The target is a DsbA-like thioredoxin domain-containing protein from Actinomycetota; the chain below may be only one domain of it. The binder is a nanobody, a single antibody domain that usually grips its target with three loops, the CDRs. Residues of both proteins are numbered sequentially along the chains shown, so antibody numbering schemes do not apply.

Target sequence: MSPRPGPATPDGAGRVPRVVLYSDPNCPFCFATEERLDRLGALHDVEWRGVQHAPGLPVPMVPTARPGGEDLAGEVAAIRRLAPEVAIKTPPGKPGTAEAIRWGAAALMADPRAGRTFVRDLYRALWTVGADLSDPAVLRGLADRAGLDALHPGPDAANTTAAWQAAWHDTGLPGVPQLVRDDGQVVYGLADASVLRAFLAGTPAGD

Starting design: QVQLQESGGGLVQPGGSLRLSCAASGTDFRFSAMGWYRQAPGKERELVASIDYDGYTRYAESVEGRFTISRDNVKNTLYLQMNSLKPEDTAMYYCRDFNSNSWGQGTQVTVSS

Computed backbone of the complex, before any changes:
Amino acid sequence: MSPRPGPATPDGAGRVPRVVLYSDPNCPFCFATEERLDRLGALHDVEWRGVQHAPGLPVPMVPTARPGGEDLAGEVAAIRRLAPEVAIKTPPGKPGTAEAIRWGAAALMADPRAGRTFVRDLYRALWTVGADLSDPAVLRGLADRAGLDALHPGPDAANTTAAWQAAWHDTGLPGVPQLVRDDGQVVYGLADASVLRAFLAGTPAGD
Amino acid sequence: QVQLQESGGGLVQPGGSLRLSCAASGTDFRFSAMGWYRQAPGKERELVASIDYDGYTRYAESVEGRFTISRDNVKNTLYLQMNSLKPEDTAMYYCRDFNSNSWGQGTQVTVSS
Repeated sequence: MSPRPGPATPDGAGRVPRVVLYSDPNCPFCFATEERLDRLGALHDVEWRGVQHAPGLPVPMVPTARPGGEDLAGEVAAIRRLAPEVAIKTPPGKPGTAEAIRWGAAALMADPRAGRTFVRDLYRALWTVGADLSDPAVLRGLADRAGLDALHPGPDAANTTAAWQAAWHDTGLPGVPQLVRDDGQVVYGLADASVLRAFLAGTPAGD
Repeated sequence: QVQLQESGGGLVQPGGSLRLSCAASGTDFRFSAMGWYRQAPGKERELVASIDYDGYTRYAESVEGRFTISRDNVKNTLYLQMNSLKPEDTAMYYCRDFNSNSWGQGTQVTVSS
């Protein structure tokens, strides 16, 4: 019978902090964060928690005309400036993401690896193709492509997303993306790859 | 370098109003999340109000309904309109840019008769 490993042994090369990512697929800075995490090989080094940072967006998606609403093209231009490695196109609008997030939760519960691919592909569907993430047919197609043919979100997914939303609210910080580490450090907004790498490794944020 | 400069603090009687401003430079203000914090003597700094780049706001329970956070993306300026001020609102008020984790130097608000 093998002895139980000590705290320094179970995480491999030392203490690896637990990191939660609060993220919304309709946020272009969240999309750029997904792409940077993917490029770092770190999609599985964060616990993705989908949240609606902008509740009340339309279902189905319509062209957006918010106050300063022409700024969707400005957001895409900002991503192109801040993250030139990220391929991005201006979508026709921003969809309500309640269902996409619930499907993401269900996908992660069904199969953590396929589910994480499904989640990444939610962002890509909107920000590279302009697909309406509020459309169940879009979500079904993404699930099928991820090998999640039988995916049908149920009450456990709904309970999970409600808990994520409440936990995000309890951070007291506005908006997304937020990376929250188990030592209480936070990286807010789109961060450089070097900052992300250091944060995931346990280095103090912002220094 | 990101610089945040608060102004608009001062002495005011209970029930009065003040408007704080925070002028930002060296940052992509349009796409930054911004907040107001306060610190009363002997107390920890607390978040009072915050606003994301899309204009969504949050408020501490103690100020909700009395304070309004807003932003002017043309002037790169964050505001805090403070109405119905109470002595417990007395504090140094700080502007924060969450994206850069930058802080202003603070502006004093004193609510006293």

No binding was measured here: the structures and the changes in binding are all computer predictions.

In its modelled pose, the starting design met the target mainly through its first two CDRs. From CDR1, Asp28 and Arg30 formed salt bridges with the target's Arg81 and Asp71, Phe31 lay against Phe29, Glu75 and Ala78, and Ala33 touched Tyr188. From CDR2, Tyr53 covered Phe29 and hydrogen-bonded to Glu75. Asp54 paired with Lys94 but also sat near Glu75, which carries the same charge. Ser50 and Asp52 rested on Pro174, Tyr56 on Ala54, and Arg58 gripped the loop around Leu173. Framework residue Leu47 touched Gly172, while Phe98 and Asn99 of CDR3 reached Tyr188.

Each mutant below was built on the best design so far, called the template. A mutation was carried forward only if its mutant became the new template.

## Arg30Ile

The first mutant replaced Arg30, in the binder's CDR1, with isoleucine. Computed binding went down by a large margin, and the template was kept. In the template, Arg30 formed a salt bridge with the target's Asp71. Isoleucine has no charge to offer an acidic partner, which probably contributed to the loss. The mutant's own pose could not be predicted reliably, so its new contacts are unknown.

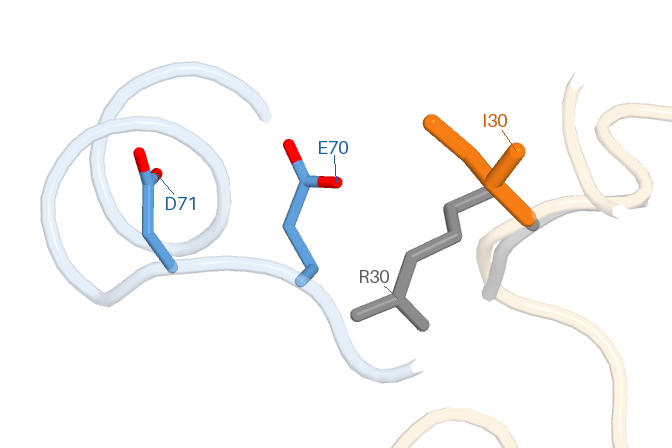
Arg30Ile near target residues Glu70 and Asp71, with the old side chain in gray, the new one in orange and the target's residues in blue. These views use one predicted model apiece and draw its polar contacts as dashes; the text goes by what most predictions agree on, which may be fewer bonds.

## Arg30Gly

The same position was then changed to glycine. Predicted binding was plainly reduced, though less than with isoleucine, and the template stood. Glycine has no side chain, so the salt bridge with Asp71 vanished and nothing steady replaced it. Neighbouring contacts also moved: binder Asp54 gained a hydrogen bond to the target's His53, but Tyr53 lost its bond to Glu75, and Ala33 and Asp52 lost their contacts with Tyr188 and Pro174. Losing the positive charge is a likely part of the cause.

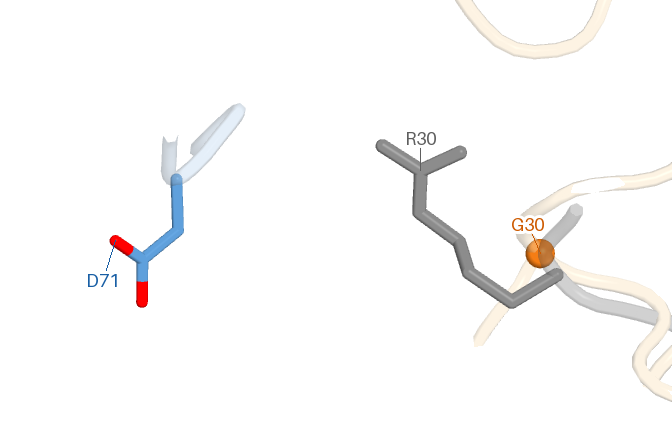
Arg30Gly beside Asp71 of the target.

## Tyr53Asp/Phe98Ala

This mutant combined Tyr53Asp in CDR2 with Phe98Ala in CDR3. The predicted effect was strongly negative, and neither mutation was kept. Tyr53 had covered Phe29 and hydrogen-bonded to Glu75, while Phe98 had packed against Leu173, Pro174 and Tyr188. An aspartate near Glu75 would set like charges close together, and alanine offers far less surface than phenylalanine. Either change could have done the harm; the pair does not separate them, and no dependable pose emerged.

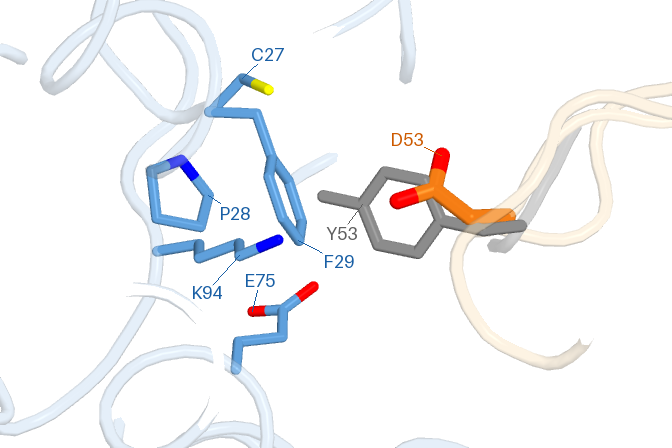
Tyr53Asp laid onto the starting design's pose, near target residues Phe29, Glu75 and Lys94.

## Ser50Trp/Tyr53Met

Here Ser50Trp and Tyr53Met, both in CDR2, were made together. Computed binding fell steeply, so the template did not change. Small Ser50 had rested on the target's Pro174, and Tyr53 on Phe29 and Glu75. Tryptophan is much bulkier than serine, and methionine cannot replace tyrosine's hydrogen bond to Glu75. Which of the two mattered more cannot be told, since the modelled pose was unreliable.

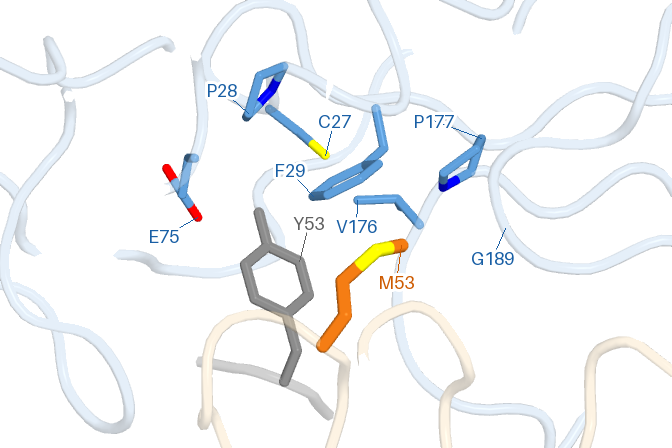
Tyr53Met near target residues Phe29, Glu75 and Val176.

## Phe31His/Asp52Arg

Phe31His in CDR1 was paired with Asp52Arg in CDR2. Predicted binding was again much reduced, and the template remained in place. Phe31 had packed on Phe29, Glu75 and Ala78 of the target, and Asp52 on Pro174. Histidine is smaller and more polar than phenylalanine, while arginine is larger than aspartate and reverses its charge. Both changes are plausible culprits, but without a trustworthy pose the blame cannot be divided.

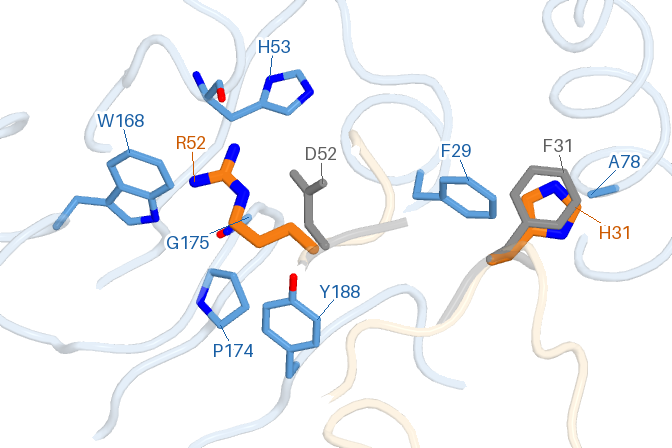
Phe31His and Asp52Arg laid onto the starting design's pose, near target residues Phe29, Ala78, Pro174 and Tyr188.

## Ile51Ala/Tyr56Leu

Two CDR2 residues changed in this mutant: Ile51Ala and Tyr56Leu. Predicted binding was essentially unchanged, and the template was retained. Residue 51 made only slight contact with Pro174 before and after. Tyr56 had lain against Ala54, whereas Leu56 turned to Trp168 and Pro174, a nonpolar surface that suits leucine. Arg30 also lost its salt bridge with Asp71, yet no overall penalty was predicted, so that one contact cannot fully explain the earlier losses at position 30.

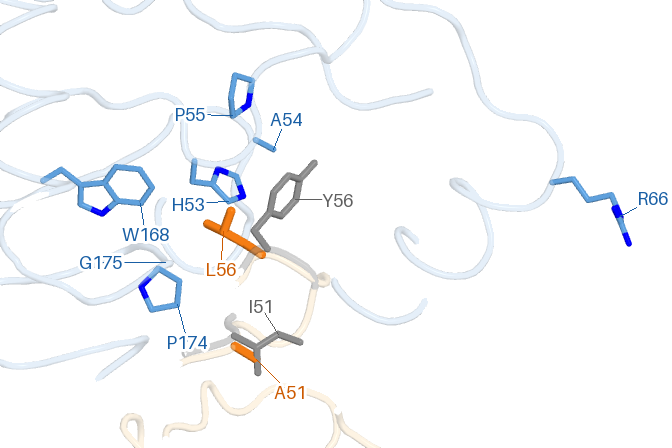
Ile51Ala and Tyr56Leu near target residues Ala54, Trp168 and Pro174.

## Arg58Lys

Arg58, in CDR2, became lysine. The mutation left computed binding about where it was, and the template was not replaced. The arginine side chain had hydrogen-bonded to the backbone of Trp168, His169 and Leu173 while packing over the same loop. Lysine kept the bond to Leu173's backbone and the packing on Trp168 and Pro174. It made fewer contacts, but it is also long and positively charged, which may be why little was lost.

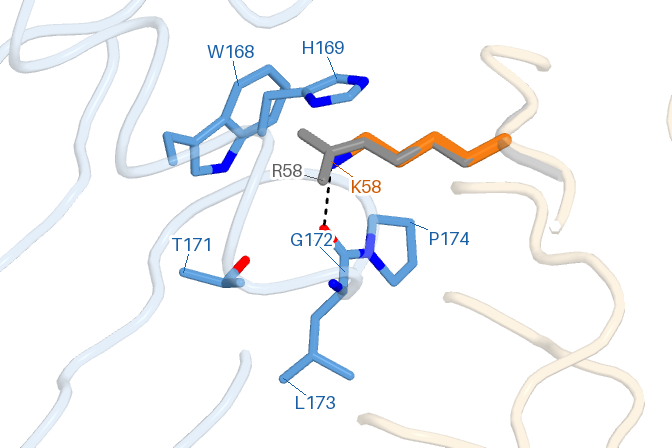
Arg58Lys near target residues Trp168, His169, Leu173 and Pro174.

## Asp28Thr/Arg30His

This CDR1 mutant joined Asp28Thr to Arg30His. Predicted binding was plainly reduced, and the template carried on. In the template, Asp28 was bridged to the target's Arg81 and Arg30 to Asp71. Thr28 instead packed on Glu75, and His30 found no steady partner. With both salt bridges gone, weaker charge pairing is a reasonable explanation, though the two mutations cannot be ranked. Tyr53 also lost its hydrogen bond to Glu75.

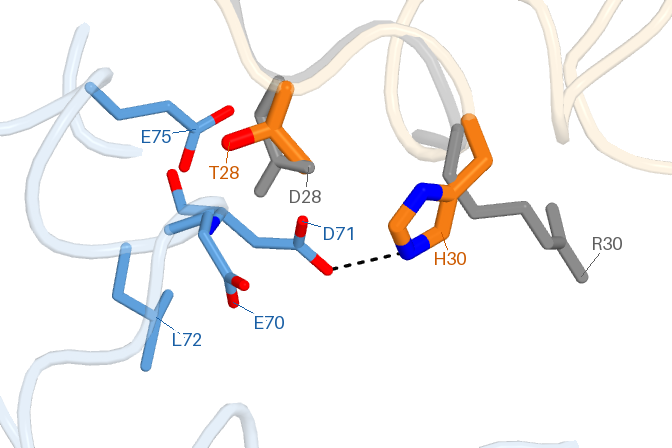
Asp28Thr and Arg30His in the mutant's pose, with the old binder laid over it, near target residues Glu70, Asp71 and Glu75.

## Phe31Trp/Asn99Tyr

Phe31Trp in CDR1 and Asn99Tyr in CDR3 were introduced together. The predicted effect was negative and large, so neither mutation went forward. Phe31 had packed on Phe29, Glu75 and Ala78, and Asn99 on Tyr188. Both replacements are aromatic but larger than the residues they displaced, so crowding is possible. The model gave no reliable pose to test that idea or to show which mutation was responsible.

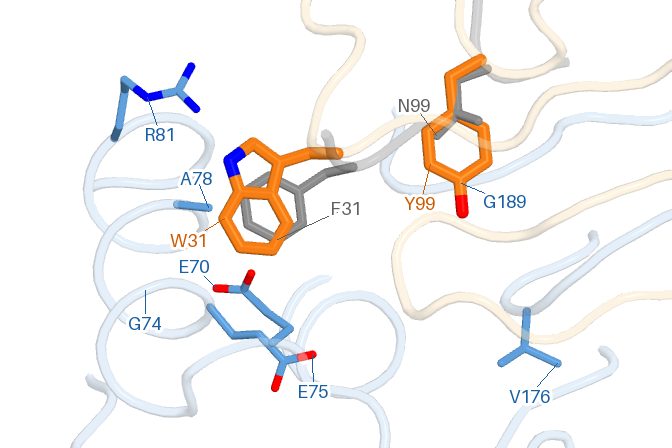
Phe31Trp and Asn99Tyr near target residues Glu75, Ala78 and Val176.

## Ser50Ile

Ser50 was changed again, this time alone, to isoleucine. Computed binding went down sharply, and the template stayed. Serine had made a compact contact with the target's Pro174. Isoleucine is bulkier and cannot hydrogen-bond through its side chain; its size probably fits poorly here, as tryptophan's may have done earlier. The pose was too uncertain to show where the new side chain went.

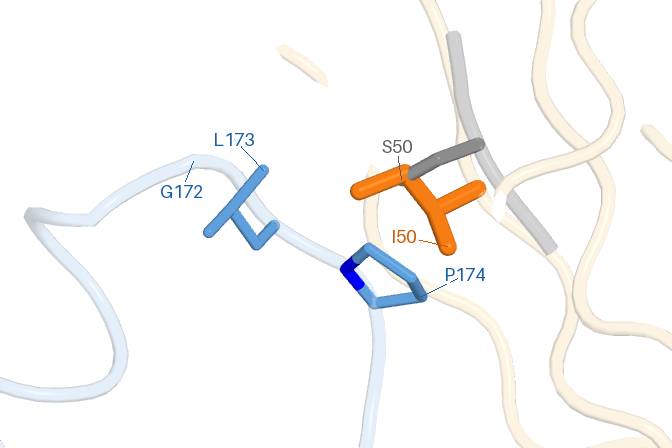
Ser50Ile near target residues Gly172, Leu173 and Pro174.

## Arg30Ser/Ile51Leu

Arg30Ser in CDR1 was combined with Ile51Leu in CDR2. This pair plainly reduced predicted binding and was not adopted. Ser30 lost the salt bridge with Asp71 and gained no steady contact, while Leu51 lost even the slight touch on Pro174. Tyr53's hydrogen bond to Glu75 disappeared as well. Serine is short and uncharged, which fits the pattern at position 30, but a contribution from Leu51 cannot be excluded.

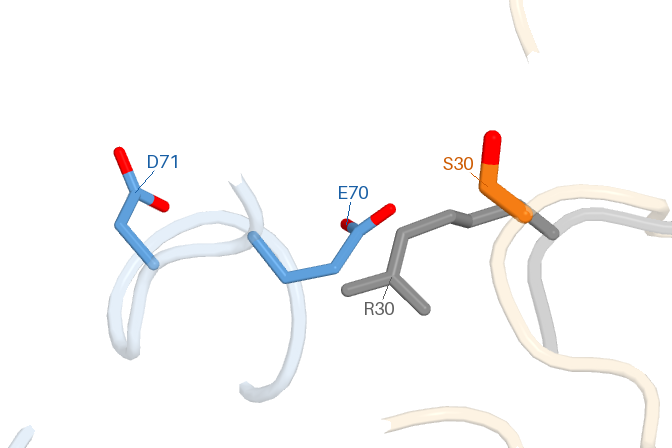
Arg30Ser near target residues Glu70 and Asp71.

## Ala33Gly

Ala33, in CDR1, was trimmed to glycine. Predicted binding was greatly improved, and this mutant became the new template. Alanine had packed on the target's Tyr188; glycine only grazed it. Elsewhere, binder Asp52 gained a hydrogen bond to Tyr188, and Asp54 formed a salt bridge with Arg66. Removing a methyl group may have let the neighbouring loops settle closer, though the contacts do not prove it.

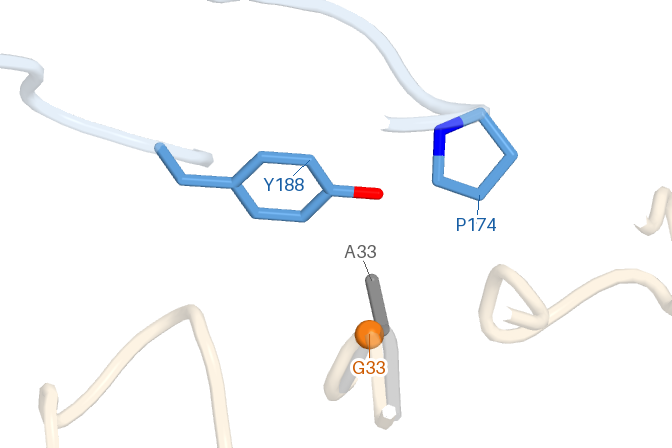
Ala33Gly near target residues Pro174 and Tyr188.

## Asp52Phe/Tyr56Asn

On the Gly33 template, Asp52Phe and Tyr56Asn were made together in CDR2. Computed binding dropped by a wide margin, and the Gly33 template was kept. Asp52 had packed on Pro174 and Gly175 and hydrogen-bonded to Tyr188; Tyr56 had packed on Ala54 and Pro55 and hydrogen-bonded to Arg66. Phenylalanine is larger and lacks aspartate's charge, while asparagine gives up an aromatic ring. Either loss might matter, and the unreliable pose leaves the question open.

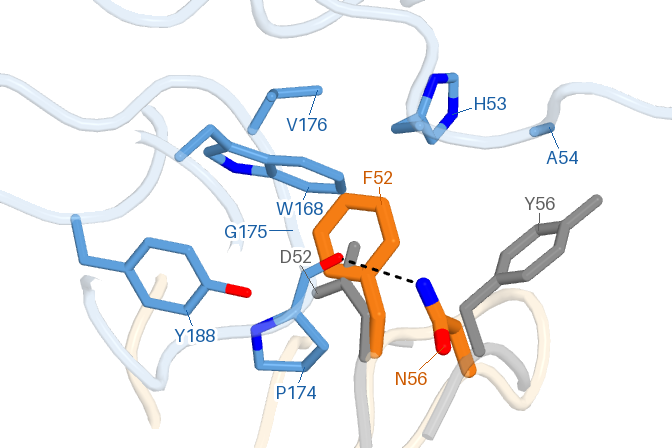
Asp52Phe and Tyr56Asn near target residues Ala54, Pro174, Gly175 and Tyr188.

## Ile51Thr/Asp54Glu

Ile51Thr and Asp54Glu, both in CDR2, came next. Predicted binding was plainly improved, and the mutant became the template. Thr51, like Ile51, only brushed Pro174. Asp54 had been bridged to Arg66; Glu54 paired with both Arg66 and Lys94 and hydrogen-bonded to His53, despite lying near like-charged Glu75. Glutamate's extra length probably helped it reach these partners, but the pair was not tested separately. Arg30 and Phe31 also came to pack on Glu70, while Asp52 lost its bond to Tyr188.

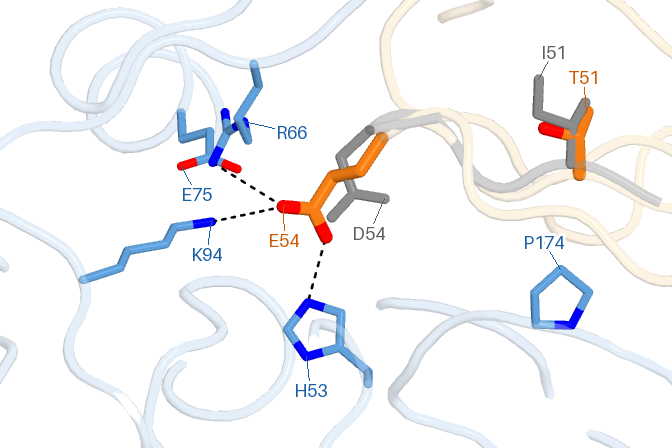
Ile51Thr and Asp54Glu near target residues His53, Arg66, Glu75 and Lys94.

## Phe31Arg

With Gly33, Thr51 and Glu54 in the template, Phe31 was changed to arginine. Computed binding fell heavily, and the template held. Phe31 had packed on Phe29, Glu70, Glu75 and Ala78. Arg31 instead hydrogen-bonded to the backbone of Leu190 as the whole pose shifted, and the salt bridges from Asp28 to Arg81 and from Arg30 to Glu70 were lost. A charged chain is a poor substitute for an aromatic ring against Phe29 and Ala78, which likely unsettled the pose.

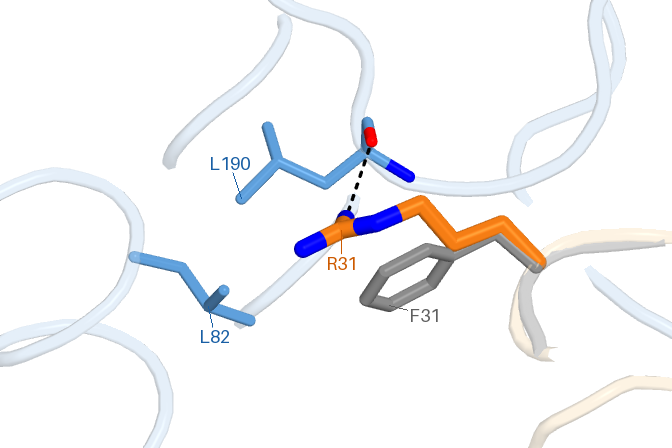
Phe31Arg in the mutant's pose, with the old binder laid over it, near target residues Leu82 and Leu190.

## Tyr53Lys

Finally, Tyr53 in CDR2 was replaced by lysine. Predicted binding was much reduced, and the mutation was dropped. Tyrosine's packing on Phe29 and its hydrogen bond to Glu75 both disappeared. Lys53 lay near the target's Lys94, where like charges repel, a probable part of the penalty. The pose moved too: Arg30 lost its contacts with Glu70, and Phe31 lost Ala78.

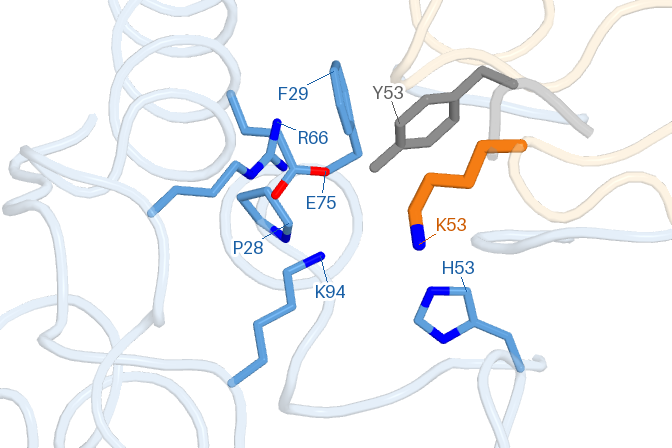
Tyr53Lys near target residues Phe29, Glu75 and Lys94.

## The final design

The best design was therefore the starting nanobody with Ala33Gly, Ile51Thr and Asp54Glu. Its predicted binding was far better than the starting design's, and its modelled interface was confident.

Final design: QVQLQESGGGLVQPGGSLRLSCAASGTDFRFSGMGWYRQAPGKERELVASTDYEGYTRYAESVEGRFTISRDNVKNTLYLQMNSLKPEDTAMYYCRDFNSNSWGQGTQVTVSS

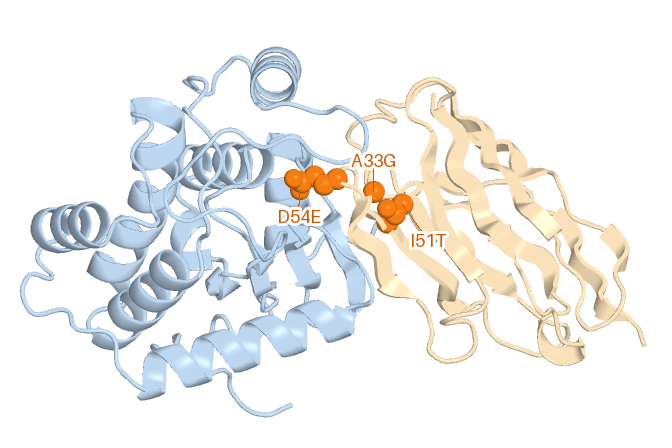
The whole final complex, with the target in pale blue, the binder in pale orange and the side chains that differ from the start as orange spheres.

## What this target wants from a binder

The predictions favored aromatic side chains at binder positions 31 and 53, over the target's Phe29 and Glu75. Every replacement tried there went with a large predicted loss, and arginine at 31 and lysine at 53 did so alone. Phenylalanine and tyrosine, respectively, are the residues to keep.

Around that patch, charge mattered. Arginine was favored at position 30, near Asp71 and Glu70; isoleucine and glycine were each worse on their own. Aspartate at 28 suited Arg81, though it was changed only alongside Arg30. At 54, glutamate could serve Arg66 and Lys94 together, but its benefit was never separated from that of Thr51.

Near Pro174 and Tyr188, small residues were favored: glycine at 33, with the clearest single gain, and serine at 50, where isoleucine alone was costly. Position 58 accepted arginine or lysine, both able to bond to the loop's backbone. Position 56 tolerated leucine alongside Ala51; asparagine there was tested only with Phe52, so its effect is unclear.

Asp52, Phe98 and Asn99 are best kept for now, since each was changed only in pairs that lost heavily. The predictions advise against bulk at position 50, a positive charge at 53 near Lys94, and the loss of the aromatic ring at 31.